The starting design is an antibody Fv that settles into no reliable position on its target, a peptidase A2 domain-containing protein from the Patescibacteria group.

Target sequence: MKFPYLKQPNLLNPQQPWISRPIIPIRISHKNNSLNISALIDSGADFCLFHSEIGRRLDIEIEKGKTLKFFGIEGSPINAHLHLVKIQVIDIDHSVTIPIAFTESPGVVAILGQLGFFDNFRIKFEKDRNIIEVTPVKRK

Starting design: VH: QVQLVQSGAEVKKPGASVKVSCKASGYGFTNMIIHWVRQAPGQRPEWMGWIMLPNGATKYSQKFQDRVNLTRDTSASTVFMELINLRFEDTAIYYCIRPYVEKPWGQGTLVTVSS VL: EIVLTQSPLSLPVTLGQPASISCRSSQDLDEDDPFNTFNWFQQRPGQSPRRLIYKISNRDSGVPDRFSGSGSGTDFTLRISRVEAEDIGVYYCMQVTWSGLTFGQGTRLEIK

The two are predicted to dock like this:
Amino acid sequence: MKFPYLKQPNLLNPQQPWISRPIIPIRISHKNNSLNISALIDSGADFCLFHSEIGRRLDIEIEKGKTLKFFGIEGSPINAHLHLVKIQVIDIDHSVTIPIAFTESPGVVAILGQLGFFDNFRIKFEKDRNIIEVTPVKRK
Amino acid sequence: QVQLVQSGAEVKKPGASVKVSCKASGYGFTNMIIHWVRQAPGQRPEWMGWIMLPNGATKYSQKFQDRVNLTRDTSASTVFMELINLRFEDTAIYYCIRPYVEKPWGQGTLVTVSS
Amino acid sequence: EIVLTQSPLSLPVTLGQPASISCRSSQDLDEDDPFNTFNWFQQRPGQSPRRLIYKISNRDSGVPDRFSGSGSGTDFTLRISRVEAEDIGVYYCMQVTWSGLTFGQGTRLEIK
Repeated sequence: MKFPYLKQPNLLNPQQPWISRPIIPIRISHKNNSLNISALIDSGADFCLFHSEIGRRLDIEIEKGKTLKFFGIEGSPINAHLHLVKIQVIDIDHSVTIPIAFTESPGVVAILGQLGFFDNFRIKFEKDRNIIEVTPVKRK
Repeated sequence: QVQLVQSGAEVKKPGASVKVSCKASGYGFTNMIIHWVRQAPGQRPEWMGWIMLPNGATKYSQKFQDRVNLTRDTSASTVFMELINLRFEDTAIYYCIRPYVEKPWGQGTLVTVSS
Repeated sequence: EIVLTQSPLSLPVTLGQPASISCRSSQDLDEDDPFNTFNWFQQRPGQSPRRLIYKISNRDSGVPDRFSGSGSGTDFTLRISRVEAEDIGVYYCMQVTWSGLTFGQGTRLEIK
């Protein structure tokens, strides 16, 4: 399945006024709840990281997930909670259950990373052609 | 796609400190977990700690927790490993690692502690 | 705290013959945590380690199909069905957990 990049203004760098992002539509589901969101495909991400509000909209009990506890250099605690969540890339008739870490960190919306997403999908980035090709990986 | 590129070799005296950088080159973002290991000649790799790039969260090996400091610069997609109070036995190749990707290891940074 | 024990530590092999390396963990791998994984690496002289197998049995792209990984719980095996001259090097098992990276002692594969 082929998707276009999303062009966004680059307000912090006048030398490059536009930035194209590999953002794709997905359906995310938990039990009887689902919603459609836009998620960033990020090969530089080691795991999927979503804002906790997305999980709450799916009626996920965020704090019941396995806690990922971290301390920054400043000593502040930073928490994320891991849940298994079903996703479907829109227009691909293939659903997978993947681990998603939910965090309250501002600036995080929905990032698809190596663990879970790239485990299940082959991604071909053709930015010069404005094409992202997403193909389910055959598991065996 | 994303490669880990480390700073060059270092020669240090005992009691000094060293700071090794690890840059994620490519179109990646800051959502990474970077581990640091060292490998002394003829020995297995030895884990020193990890840092989570987006938030700066860290965990250290008990052996190194008093001498190692991991930091990051998210705008440059770079992490730093600082080892203080160097000893001769700290002579090793130091690697940054992303353990969940096909090419997990940086190219390595030789740190030689010599008087 | 977790200890990985490789066997054998030295493995001389005739070209074209199979080779097998075992790795035993002091603790079960909690496979329900997706951040936990078990990998095999090859380190050729003068080079950084190269990942061969991830998540116990998955070959990386570009790794010859003569390499295979298997195991569960505490016991894991790397198998080379037909050793070639390019396979010379040290092989490490490695386990990833939130407690860090744990490496086996390494197995030096040599041609007889």

All structures and binding outcomes here are computed and would need experiments to confirm them. Numbering runs sequentially along each chain, not by an antibody scheme. Each round mutates the incumbent, the best design so far.

## Round 1: Tyr100→Met

Heavy-chain Tyr100, in CDR-H3, has no assignable contacts yet. With methionine here, the predicted verdict for binding is impairment. The Fv remains unplaced, so contacts offer no explanation.

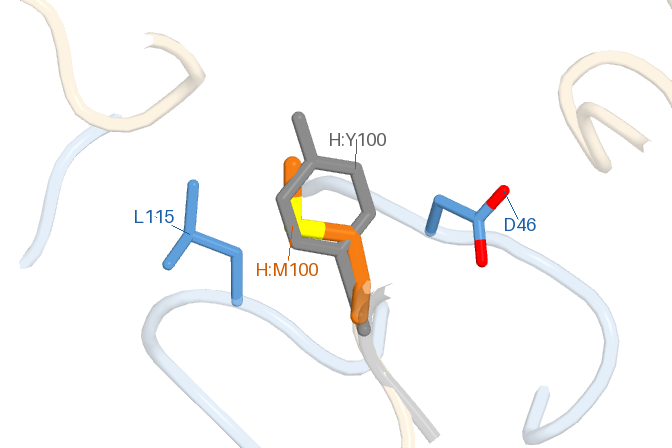
Heavy-chain Tyr100→Met, with the old side chain gray, the new one orange, and target Asp46 and Leu115 blue. Dashes in these pictures mark polar contacts in a single prediction; the discussion ignores those that don't recur across predictions.

## Round 2: Val101→Pro

Neighbouring heavy-chain Val101 likewise has no defined partner. The proline substitution reduces predicted affinity, and the complex is still uncertain.

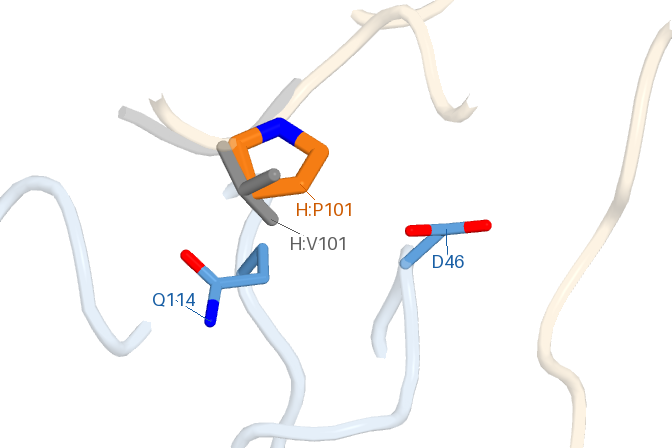
Heavy-chain Val101→Pro with target Asp46 and Gln114.

## Round 3: Val101→Glu

The same heavy-chain valine becomes a negatively charged glutamate. Computationally, this variant binds less well than the incumbent. No dependable binding mode emerges, and the starting design stays.

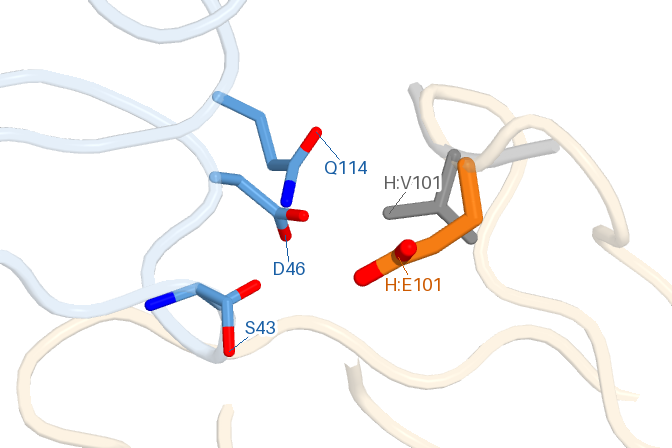
Heavy-chain Val101→Glu with target Ser43, Asp46 and Gln114.

## Round 4: Val101→Ala

When heavy-chain Val101 is trimmed to alanine, modelled binding is greatly improved, and the variant becomes the incumbent. The Fv now takes a definite position, with Ala101 against target Gln114. A methyl group may fit where valine, proline and glutamate crowd the surface or distort the loop.

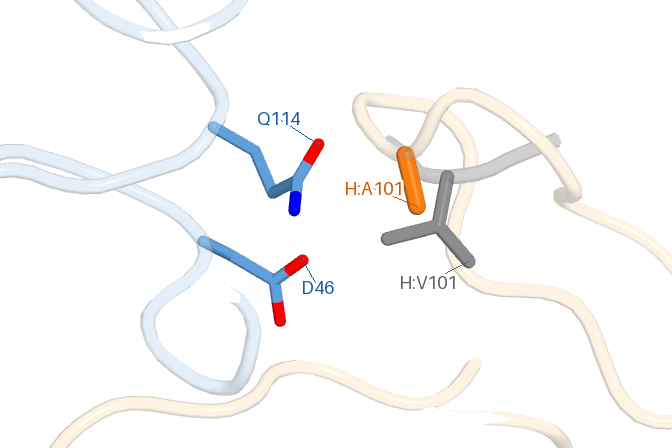
Heavy-chain Val101→Ala with target Asp46 and Gln114.

## Round 5: Tyr100→His

Heavy-chain Tyr100 now rests on target Leu115. If histidine replaces it, the expected verdict is severe impairment. The Fv loses its defined placement. Since methionine also fared worse, this position seems to prefer tyrosine's large aromatic ring.

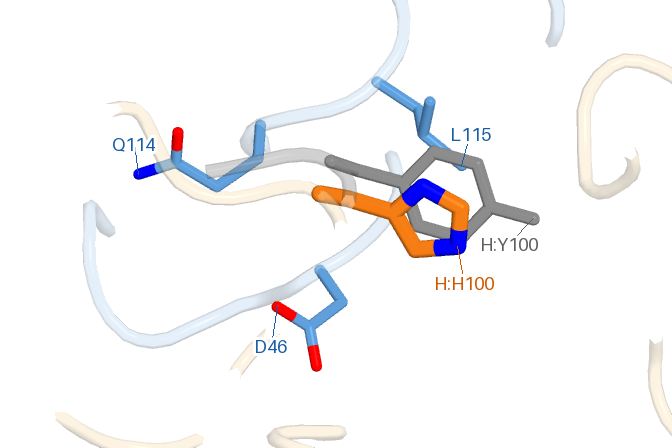
Heavy-chain Tyr100→His with target Asp46, Gln114 and Leu115.

## Round 6: Trp98→Glu

Light-chain Trp98, in CDR-L3, lies against target Phe70. The glutamate substitution strongly enhances predicted affinity and is carried forward.

Glu98 forms a salt bridge with target Lys66, hydrogen-bonds to the backbone of Lys69, and leans on Lys69 and Phe70. Light-chain Ser99 also gains a hydrogen bond to target Lys69. Heavy-chain Ile33 and light-chain Phe35 close onto target Phe70 as heavy-chain Ala57 leaves it, and light-chain Lys55 loses its packing against target Asp119. An acid probably suits this lysine-rich stretch, and removing the bulky indole may let other side chains gather around Phe70.

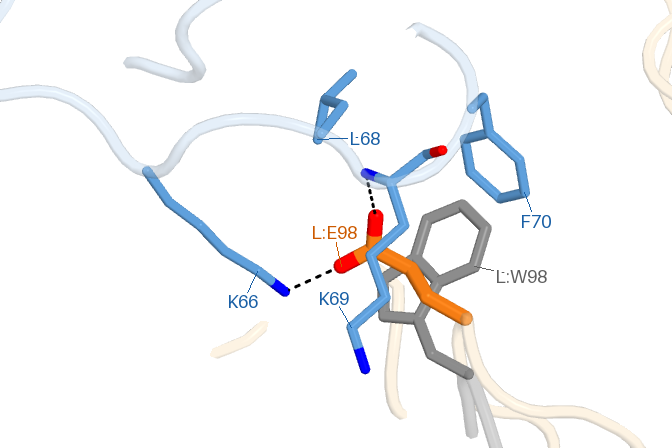
Light-chain Trp98→Glu with target Lys66, Leu68, Lys69 and Phe70.

## Round 7: Phe35→Tyr

Light-chain Phe35, in CDR-L1, nestles among target Phe47, Leu68, Phe70, Leu82 and Leu115. Computationally, the tyrosine variant binds far less well than the incumbent. Only the Phe47 and Leu115 contacts survive, suggesting that this hydrophobic pocket cannot accommodate a hydroxyl. Heavy-chain contacts shift too, with Met52 leaving target Phe47 and Asn55 leaving target Ile73.

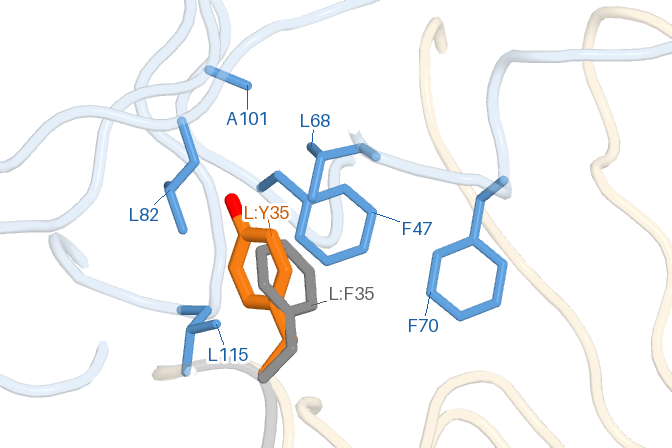
Light-chain Phe35→Tyr with target Phe47, Leu68, Phe70, Leu82 and Leu115.

## Round 8: Ile33→Tyr, Trp50→Val, Arg98→His

Heavy-chain Ile33 (CDR-H1) touches target Phe47 and Phe70, and its backbone hydrogen-bonds to Asp46. Heavy-chain Trp50 (CDR-H2) also meets Phe70. Heavy-chain Arg98 (CDR-H3) makes a salt bridge with target Asp46, hydrogen-bonds to the Ser43 backbone and lies over Gly44.

When all three mutations enter the incumbent, predicted binding is sharply weakened. No reliable complex remains. The lost salt bridge and altered packing are both plausible causes, but cannot be separated.

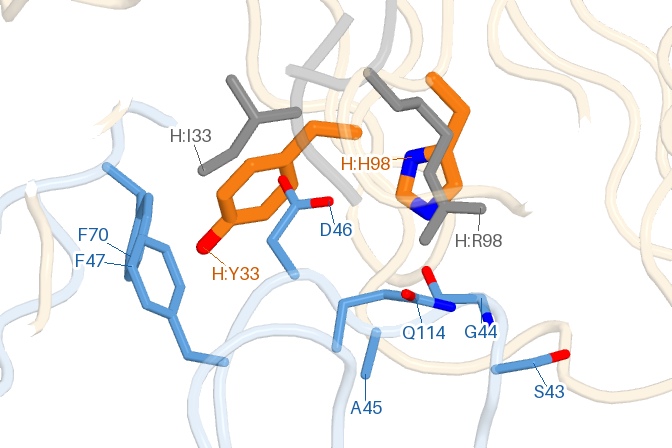
Heavy-chain Arg98→His and Ile33→Tyr with target Ser43, Gly44, Asp46, Phe47 and Phe70.

## Round 9: Ala101→Val

Heavy-chain Ala101 sits against target Gln114. If valine is restored, the computed verdict is a large impairment. Valine still reaches Gln114, but heavy-chain Tyr100 picks up target Asp46 and heavy-chain Met52 loses target Phe47. The branched side chain may nudge the interface out of register.

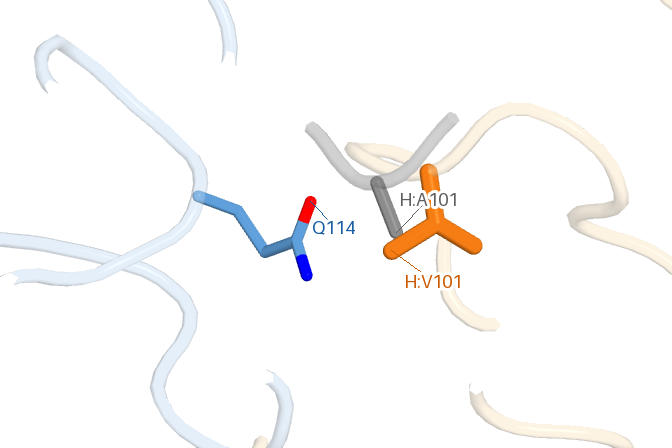
Heavy-chain Ala101→Val with target Gln114.

## Round 10: Ser61→Asn

Light-chain Ser61, in CDR-L2, has no lasting contact with the target. The asparagine substitution is about neutral for predicted affinity and is not kept. Asn61 only grazes target Arg122, probably too lightly to matter.

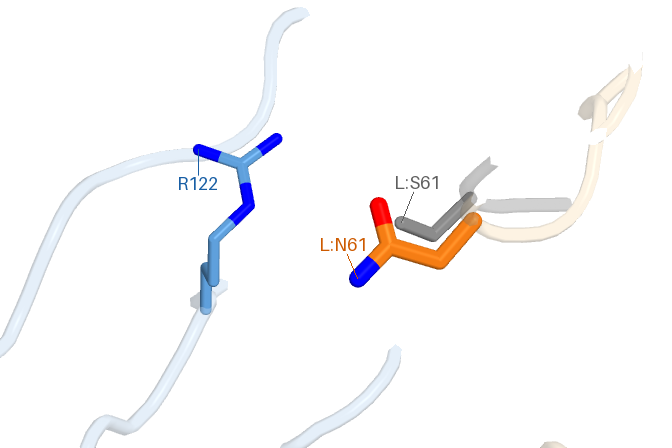
Light-chain Ser61→Asn with target Arg122.

## Round 11: Arg59→Pro

Light-chain Arg59, also in CDR-L2, brushes target Lys140. Computationally, the proline variant binds comparably to the incumbent, which stays. The faint contact disappears, so it apparently contributes little.

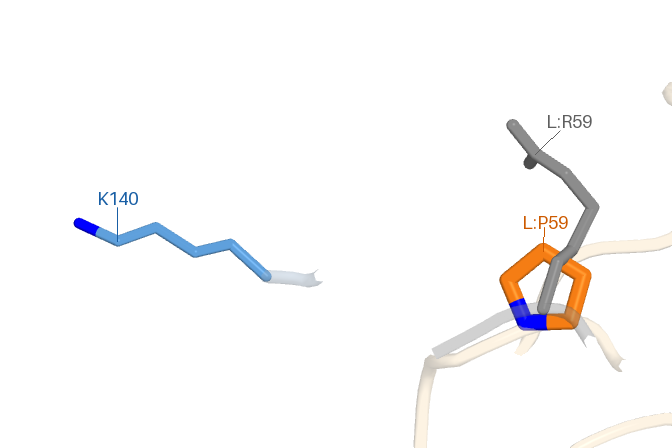
Light-chain Arg59→Pro with target Lys140.

## Round 12: Thr30→Ala

Heavy-chain Thr30, in CDR-H1, skims target Asp42 and Gly44. When alanine is introduced, modelled binding is essentially unchanged, and threonine is retained. Ala30 lightly meets the same residues plus target Ala45 and Ile111, so the hydroxyl seems dispensable.

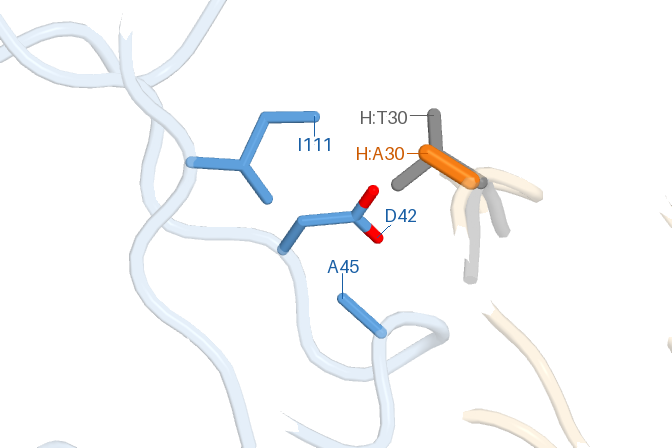
Heavy-chain Thr30→Ala with target Asp42, Ala45 and Ile111.

## Round 13: Gly28→Gln

Heavy-chain Gly28, in CDR-H1, has no consistent target partner. With glutamine here, the predicted verdict is no real change. The added side chain just reaches target Arg21 and Asp42.

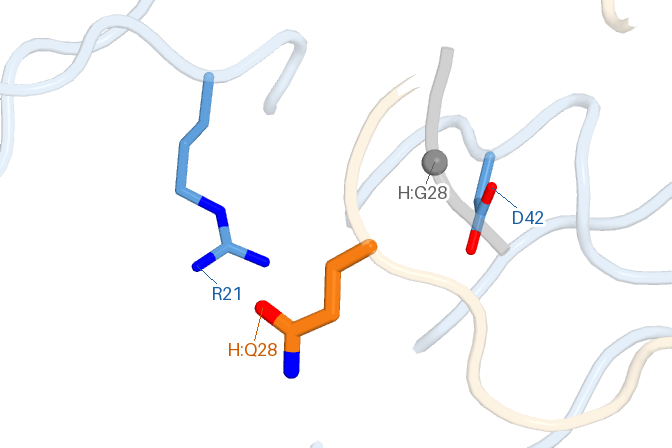
Heavy-chain Gly28→Gln with target Arg21 and Asp42.

## Round 14: Gly28→Asn

The same heavy-chain glycine takes a shorter amide. The substitution is roughly neutral for computed affinity, so glycine stays. Asn28 makes glancing contact with target Arg21, Leu40 and Asp42. Both amides appear to be tolerated at the rim without gripping anything.

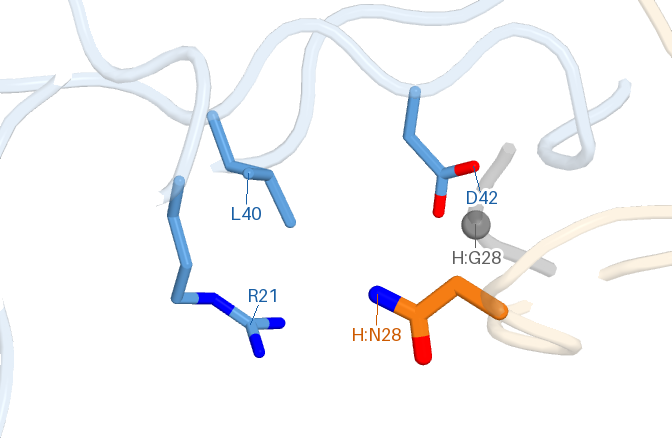
Heavy-chain Gly28→Asn with target Arg21, Leu40 and Asp42.

## Round 15: Phe29→His, Asn55→Asp, Ala57→Val

Heavy-chain Phe29 (CDR-H1) grazes target Asp42. Heavy-chain Asn55 and Ala57 (CDR-H2) both rest on target Ile73, and Asn55 hydrogen-bonds to the backbone of target Phe70. Computationally, the triple mutant binds much less well than the incumbent.

His29 remains peripheral, while Asp55 and Val57 lose the old contacts and merely brush target Phe71. Light-chain Lys55 also ends up near the like-charged target Arg139. A loosened CDR-H2 is a plausible cause, though no single mutation can be blamed.

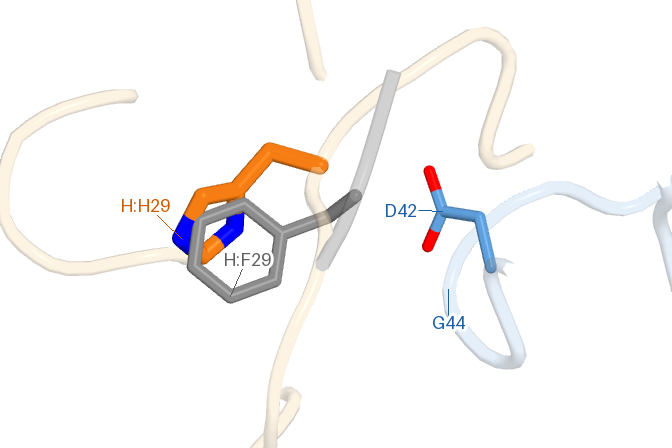
Heavy-chain Phe29→His with target Asp42 and Gly44.

## Round 16: Gly28→Pro, Met32→Trp, Glu98→Asp

In CDR-H1, heavy-chain Gly28 is unengaged and heavy-chain Met32 covers target Gly44. Light-chain Glu98 holds target Lys66, Lys69 and Phe70. When these mutations are introduced, expected binding is greatly weakened, and the Fv's position becomes uncertain. Aspartate may be too short, tryptophan too bulky or proline too rigid, and this round cannot tell which.

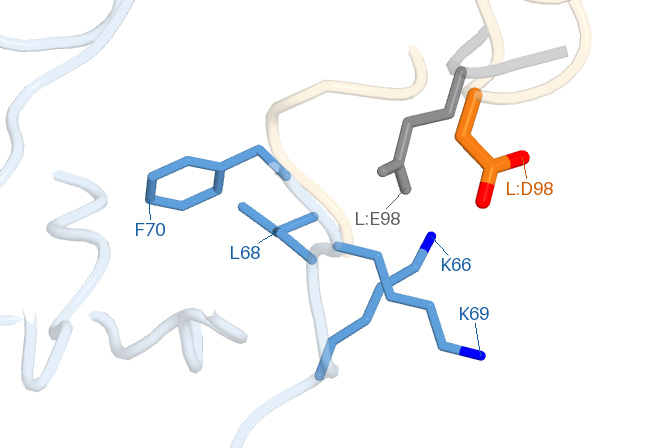
Light-chain Glu98→Asp with target Lys66, Leu68, Lys69 and Phe70.

## Round 17: Asn31→Ala, Met52→Phe, Val96→Thr

Heavy-chain Asn31 (CDR-H1) touches target Ala45, Phe47 and Leu49 and hydrogen-bonds to the backbones of Asp46 and Phe47. Heavy-chain Met52 (CDR-H2) lies among target Phe47, Phe70 and Phe71. Light-chain Val96 (CDR-L3) makes no persistent contact. With all three mutations, the predicted verdict is improvement, giving a new incumbent.

Ala31 keeps the backbone-to-backbone bond with target Asp46 and the packing against Ala45 and Phe47, but gives up Leu49 and the other hydrogen bond. Phe52 meets the same three phenylalanines, and Thr96 stays off the target. A ring may fill that aromatic cluster better than methionine, but the gain belongs to the set.

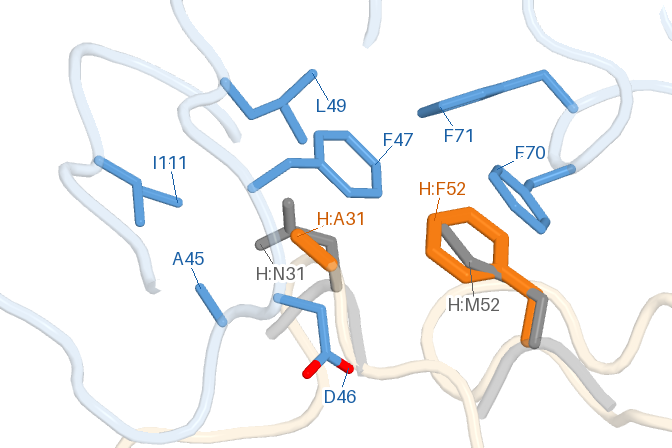
Heavy-chain Asn31→Ala and Met52→Phe with target Ala45, Asp46, Phe47, Leu49, Phe70 and Phe71.

## The final design

The best design carries heavy-chain Asn31→Ala, Met52→Phe and Val101→Ala with light-chain Val96→Thr and Trp98→Glu. It is predicted to bind far better than the start, through a well-defined interface.

Final sequence: VH: QVQLVQSGAEVKKPGASVKVSCKASGYGFTAMIIHWVRQAPGQRPEWMGWIFLPNGATKYSQKFQDRVNLTRDTSASTVFMELINLRFEDTAIYYCIRPYAEKPWGQGTLVTVSS VL: EIVLTQSPLSLPVTLGQPASISCRSSQDLDEDDPFNTFNWFQQRPGQSPRRLIYKISNRDSGVPDRFSGSGSGTDFTLRISRVEAEDIGVYYCMQTTESGLTFGQGTRLEIK

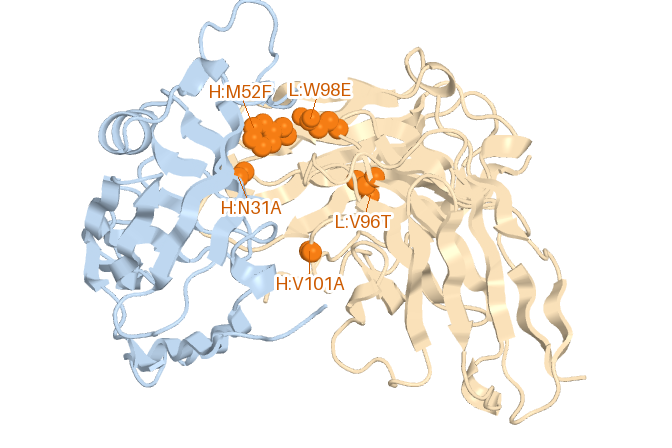
The final complex, with the target pale blue, the binder pale orange and side chains that differ from the start as orange spheres.

## What this target wants

The predictions favor hydrophobic cover for target Phe47 and Phe70, supplied by heavy-chain Ile33, Trp50 and Phe52 and light-chain Phe35, with heavy-chain Tyr100 on nearby target Leu115. Around this core they favor complementary charges: light-chain Glu98 and Asp33 at target Lys66, heavy-chain Arg98 at target Asp46, and light-chain Lys55 at target Asp119. Hydrogen bonds tie the backbone of heavy-chain residues 31 and 33 to target Asp46, heavy-chain Asn55 to target Phe70, and light-chain Glu98 and Ser99 to target Lys69.

The models prefer a small alanine at heavy-chain 101. They disfavor a hydroxyl on the ring at light-chain 35, tryptophan at light-chain 98, methionine or histidine at heavy-chain 100, and combined mutations that disturb the polar anchors. The mutations tried at the rim, at heavy-chain 28 and 30 and light-chain 59 and 61, make little predicted difference.